Side-chain swaps in a nanobody against a Vibrio YqcC-like protein

The target is a YqcC-like domain-containing protein from Vibrio: MSRTLQLHCVLQQLEAELRRCQLWQSQPPSAQALSSQEPFAIDTLAPHEWLQWVFMPRMLALIEAEAPLPRGFALTPYFEEVWKDTPSHQPLLVLVMDIDRVCA

The starting nanobody, numbered sequentially along its chain, is: EVQLVESGGRLVRTGGSLRLSCAASGFLFSAYDMGWFRQAPGKEREVVAAISWDGSGTWHADFVKGRFTISRDNAKNTVYLQMNSLKPEDTAVYYCAAAFVGPQRPEGYYEYWGQGTQVTVSS

The predicted pose of the binder on its target:
Amino acid sequence: MSRTLQLHCVLQQLEAELRRCQLWQSQPPSAQALSSQEPFAIDTLAPHEWLQWVFMPRMLALIEAEAPLPRGFALTPYFEEVWKDTPSHQPLLVLVMDIDRVCA
Amino acid sequence: EVQLVESGGRLVRTGGSLRLSCAASGFLFSAYDMGWFRQAPGKEREVVAAISWDGSGTWHADFVKGRFTISRDNAKNTVYLQMNSLKPEDTAVYYCAAAFVGPQRPEGYYEYWGQGTQVTVSS
């Protein structure tokens, strides 16, 4: 299975898990919140909001365009820290780690 | 092959203006945050300005605020740095860089880098 297909599969699992945790939103954040220049939009978005509204759409755009996958990032350090005391989010952290592994 | 090619750097007098361009190819430019960095001889490379992938958010370092403006044209795969009211301390090699995820300010999050263009500001 290609890295692109693996990544798409992980993103589908990530959406399913966000929905299961009742974190998937039907309405986007404001345009102002989405324009943050801080790491992971930490000043305007919750971690799960950044995944749904910033990371996943940008990655899906790469997949649709058949563009090279980026390899210069790591999600795990941030999500591991922000969810370290939130056991219900550990399945999400596993999927975040899978994304880093596929994109390594 | 990913390429970022800066252009527009030259010698200008104090108080002058200059526009830098960075042409991108080999990756989906519209999915990447872009930044301008500079490095003077013997100094650490420092972020000058950053712009989000869709152009909706910009950030400028305090030492250039009000003088420099970052912008991008996703249809042309190009990011710009308009530099006004130039000072001798702006003398540096200017680099453009692209980041997919992470802060637009720390250089460690930028995956792709250009070769740089020299800006020299004389008194």

All structures and outcomes here are computed, drawn from models of the interface rather than from measurements.

What happens when the nanobody takes F100R and E111D, both in CDR3? Predicted affinity is far lower. In the starting design, the first parent, F100 lies against target F55, R58, M59, L62 and P70, while E111 hydrogen-bonds to the backbone of target R71. The variant cannot be placed reliably, but a positive charge probably suits neither that greasy patch nor the arginine beside it.

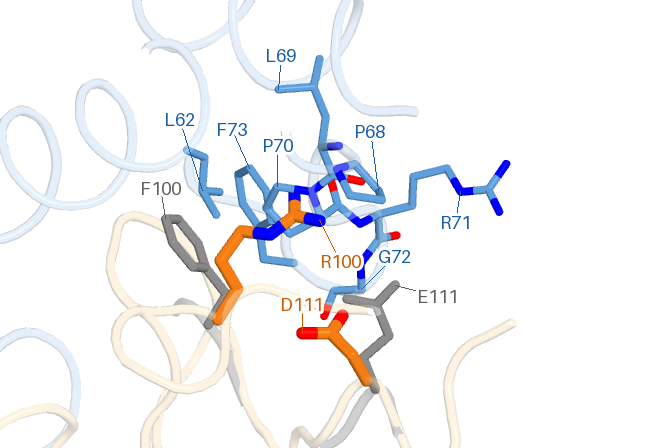
F100R and E111D laid onto the parent's pose near target L62, P70 and R71, with old side chains gray, new ones orange and target residues blue. Each close-up shows one of several predicted models, with close polar atoms joined by dashes; some don't hold up in repeat predictions, and the text doesn't count them.

How do Y32W in CDR1 and F100Y fare? The pair is predicted to be strongly deleterious. Binder Y32 only grazes target R58 and P70 in the parent, whereas F100 is closely surrounded. Tyrosine's hydroxyl may be hard to accommodate there, though with two swaps and no dependable model of the complex, the cause stays open.

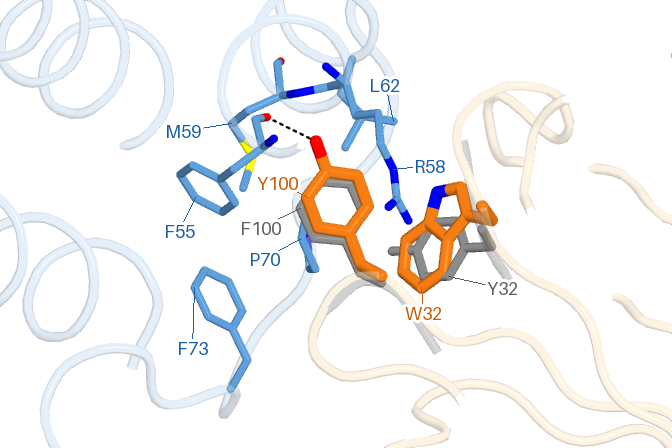
F100Y and Y32W with target F55, R58, M59, L62 and P70.

What about T58H in CDR2 with F100V? Predicted affinity falls steeply, and no clear binding arrangement emerges. Binder T58 has only a glancing contact with target Q37, so suspicion falls on position 100. Valine is hydrophobic, but probably too short to cover the surface that the phenylalanine ring spans.

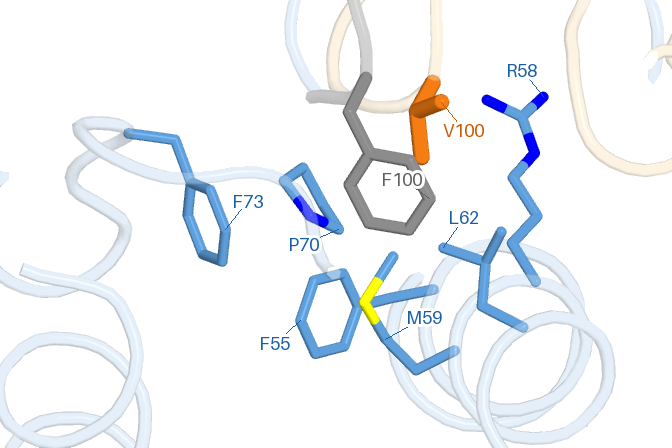
F100V with target F55, R58, M59, L62 and P70.

What follows from V101E and E111S in CDR3? Much lower predicted affinity. The parent's V101 nestles among the target's aromatic F40, W50, F55 and F73, where burying a carboxylate should be costly. Serine may also fall short of target R71. Both are inferences, since the variant's placement is uncertain.

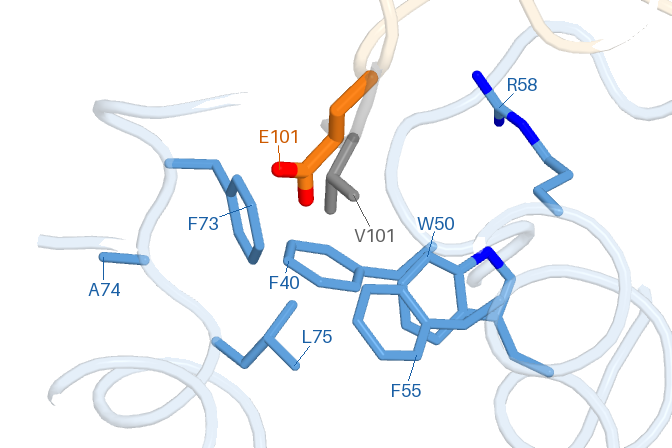
V101E with target F40, W50, F55 and F73.

And if F100V comes with Y32I? This too is predicted to be highly deleterious, with no trustworthy pose. Valine has now fared badly beside two different companions, each at a binder position with little target contact, which suggests that losing the F100 ring is the shared problem.

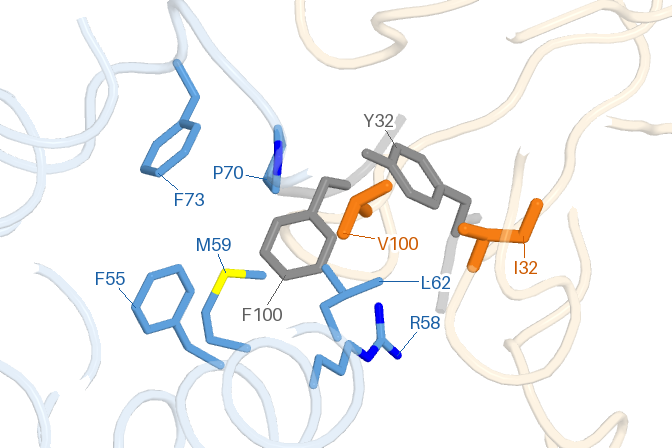
F100V and Y32I with target F55, R58, L62 and P70.

How does the design respond to L28W in CDR1 and P103M in CDR3? Predicted affinity is lower. In the parent, L28 rests on the target helix at A61 and L62, and P103 meets target P39. Tryptophan could crowd the helix, or losing proline could loosen the loop, but the modelled complex is too uncertain to tell.

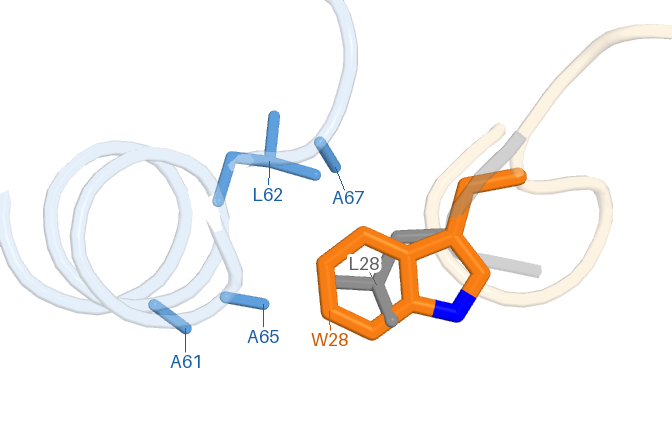
L28W with target A61, L62, A65 and A67.

What do two aspartates, G57D in CDR2 and P103D, bring? They are predicted to be strongly deleterious. Binder G57 makes a backbone hydrogen bond to target Q37, and P103 touches the same target loop. The variant has no reliable pose, but its added negative charges might be repelled by that loop's E38.

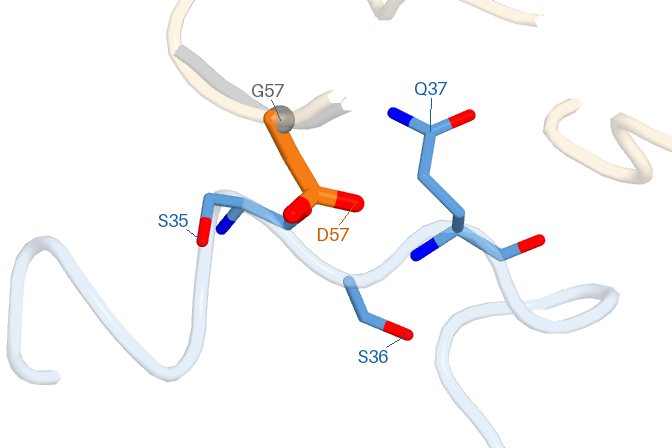
G57D laid onto the parent's pose beside target S35, S36 and Q37.

What comes of the CDR1 neighbors Y32M and D33I? Predicted affinity drops sharply. The parent's D33 forms a salt bridge with target R58, which isoleucine cannot make. That seems a likelier cause than losing the faint contacts of binder Y32, although the new side chains cannot be located with confidence.

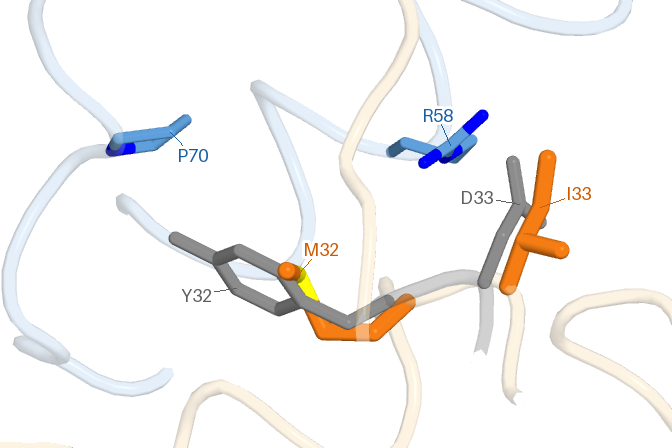
Y32M and D33I with target R58 and P70.

Where do V101Y and E111T lead? To lower predicted affinity and another unsettled pose, so the starting design is still the parent. Tyrosine may be too large for the space valine occupies among the target's aromatic rings, and threonine lacks glutamate's reach toward target R71.

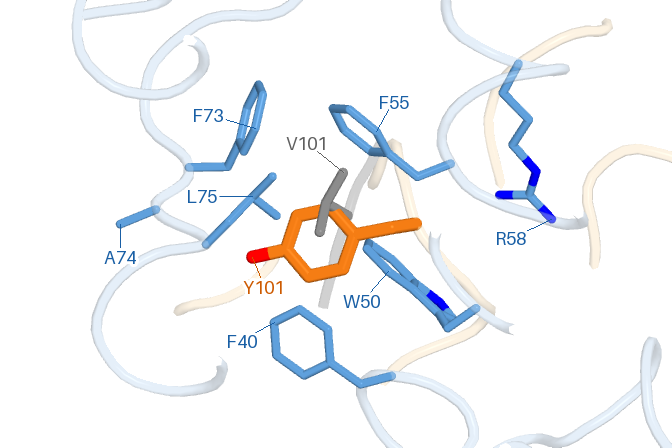
V101Y with target F40, W50, F55 and F73.

What is the effect of W53Y and S56I in CDR2? The round is predicted to be about neutral. Tyrosine lies against target R58 as tryptophan does, suggesting that either ring serves. Isoleucine leans on target S35, where serine only skims L34 and S35, but the closer contact brings no evident gain, and the parent stays.

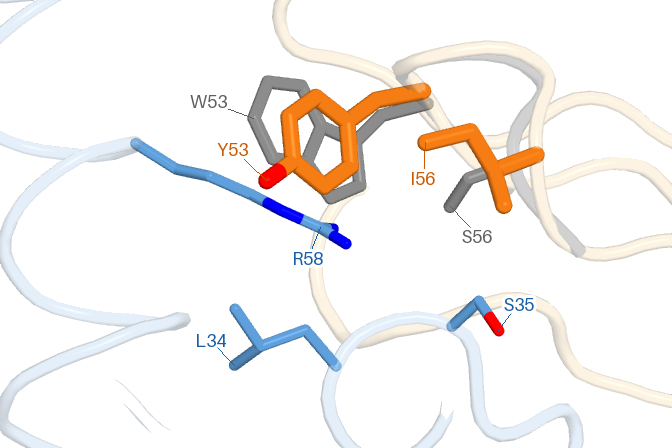
W53Y and S56I with target L34, S35 and R58.

What if W53Y comes with A31Q in CDR1? Predicted affinity is higher, and this design becomes the parent. Binder Q31 keeps alanine's backbone hydrogen bond to target R58 and its contact with L62, while its longer side chain adds packing against target R58 and A61. Binder Y53 still meets R58. The added packing plausibly explains the gain, though A31Q is not tested alone.

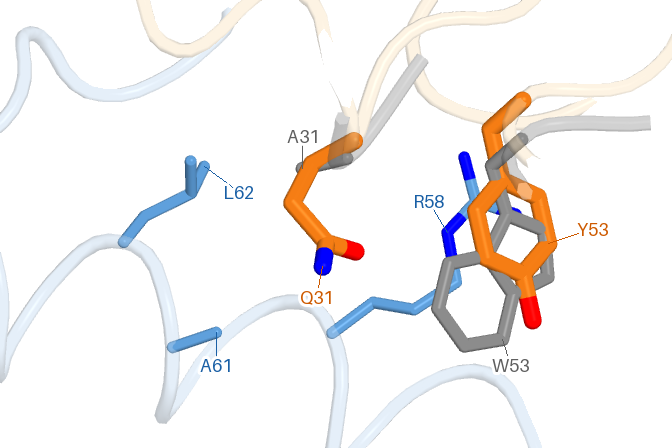
A31Q and W53Y with target R58, A61 and L62.

How does this parent take Q31V and Y32W? The pair is predicted to be strongly beneficial, and both swaps carry forward. Binder V31 holds the backbone hydrogen bond and packs against target R58 and L62, giving up A61, which binder L28 picks up again. Binder W32 settles onto target P70, which tyrosine only brushes.

A compact side chain beside a broad ring may fit this surface better, but the credit cannot be divided. The result also hints that F100Y was the trouble when Y32W first appeared, albeit in a different parent.

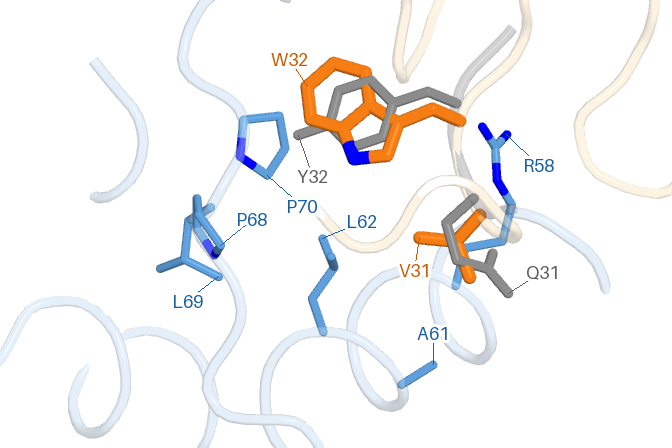
Q31V and Y32W with target R58, A61, L62 and P70.

What happens with F100Q and Y109G in CDR3? Predicted affinity is about unchanged, and the parent is kept. The nanobody adopts a different pose, in which Q100 merely grazes target L62, A67 and P68, and G109 loses tyrosine's faint touch on target G72. These contacts do not explain the even outcome, and they do not show that glutamine can replace F100 in the parent's pose.

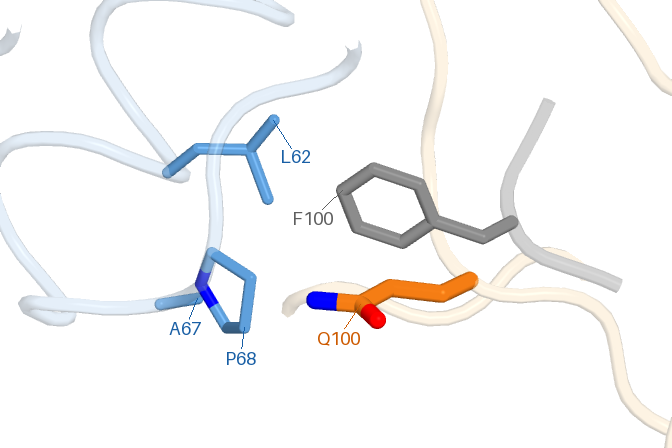
F100Q, with the old binder laid onto the new pose, near target L62, A67 and P68.

How about V101H with Y109N? The swaps are predicted to be deleterious. In this parent V101 touches target F40, W50 and F73, whereas histidine keeps only W50. Binder N109 has no lasting contact with the target. A polar ring seems a poorer match than valine for the aromatic cluster.

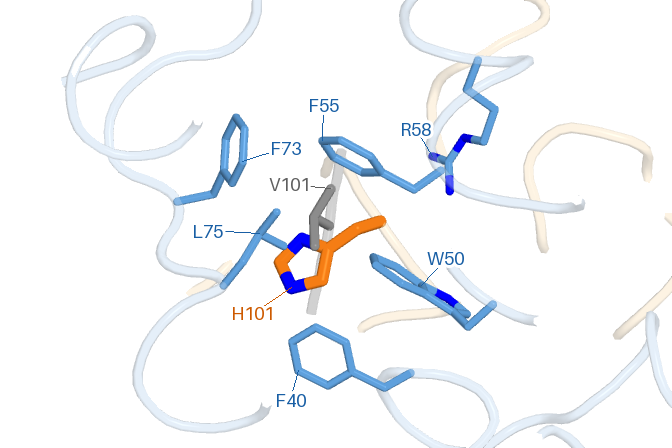
V101H with target F40, W50, F55 and F73.

What do A50V in CDR2 and E111D do? They leave predicted affinity far lower. Binder D111 retains glutamate's hydrogen bonds to the backbone of target R71 and G72, and its packing on R71, but no longer lies against P70. Binder position 50 makes no steady target contact before or after. One lost contact hardly explains so large a drop, and the bulkier valine might disturb the nanobody itself.

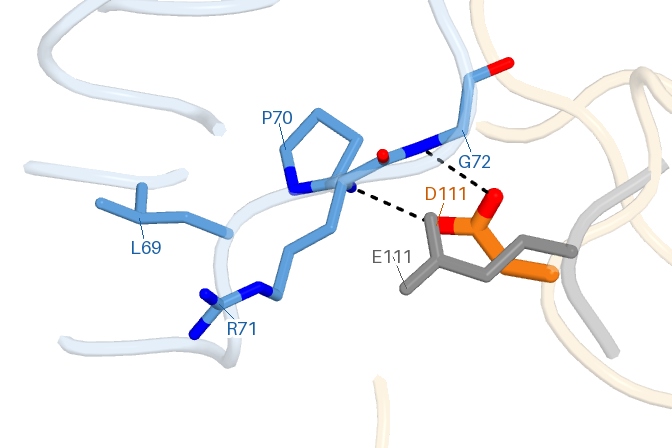
E111D with target P70, R71 and G72.

What results from Y53E and V101M? Predicted affinity is lower, so neither swap is kept. Binder E53 adds a salt bridge to target R58, and M101 reaches target F55 and L75 as well as valine's partners, while binder S56 loses its packing on target S35. The contacts alone do not explain the decline. Stripping water from glutamate or confining a flexible methionine may cost more than it returns.

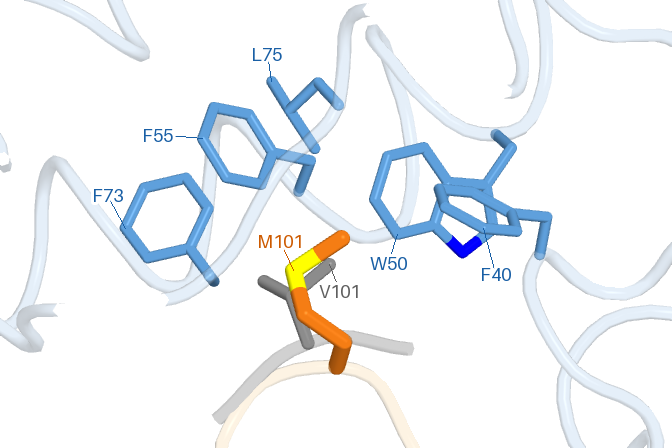
V101M with target F40, W50, F55, F73 and L75.

How do T58A in CDR2 and P103L in CDR3 fare? They are predicted to be beneficial, and both are kept. Binder A58, like threonine, only skims target Q37. Binder L103 packs against Q37, whereas this parent's proline scarcely reaches target P39. Leucine lying along the glutamine side chain is a plausible source of the gain, though the swaps are not separated.

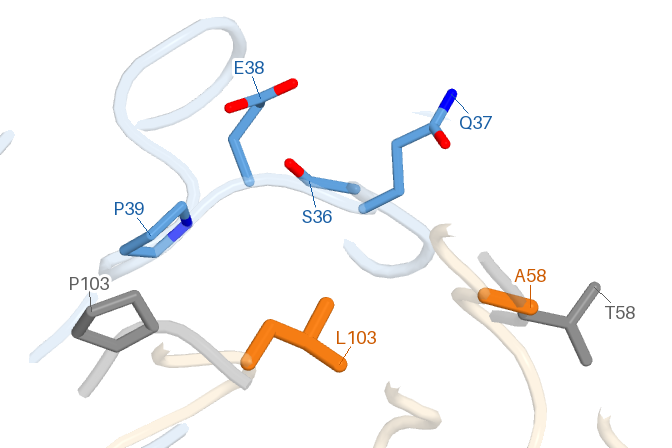
P103L and T58A with target S36, Q37, E38 and P39.

That round gives the best design overall, with predicted affinity far higher than the start's and a confidently modelled interface. It carries A31V, Y32W, W53Y, T58A and P103L: EVQLVESGGRLVRTGGSLRLSCAASGFLFSVWDMGWFRQAPGKEREVVAAISYDGSGAWHADFVKGRFTISRDNAKNTVYLQMNSLKPEDTAVYYCAAAFVGLQRPEGYYEYWGQGTQVTVSS

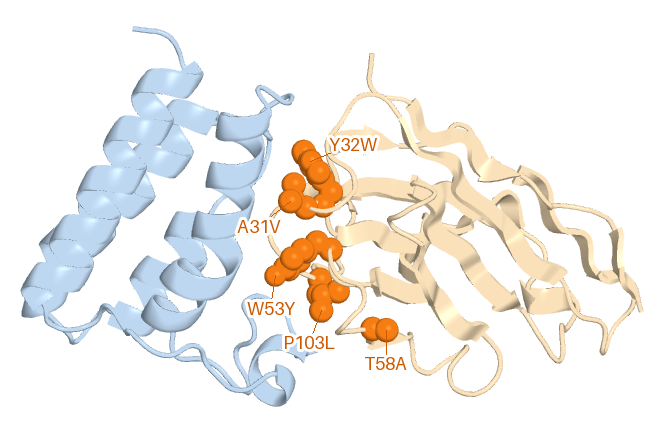
The final complex, with the target pale blue, the binder pale orange and side chains that differ from the start as orange spheres.

So what does this target want from a binder? The predictions favor surrounding target R58 with a salt bridge from binder D33, an aromatic ring at 53, and backbone hydrogen bonds from 31 and 100. In this pose they favor phenylalanine at binder 100 for the hydrophobic helix face, and compact valine at 101 for the aromatic cluster. Binder E111 holds the target backbone at R71, while binder R105 pairs with target E38 and hydrogen-bonds to the backbone of Q37.

Around that core, the predictions favor hydrophobic packing: binder L28 and V31 against target L62, W32 against target P70, and L103 against target Q37. They disfavor charged, polar or larger residues at binder 101, shorter ones at 111, loss of the acid at 33, and new acids near target E38. Replacing F100 either lowers predicted affinity sharply or comes with a different pose. Because the swaps all come in pairs, these preferences are inferences, and extra contacts alone do not ensure higher predicted affinity.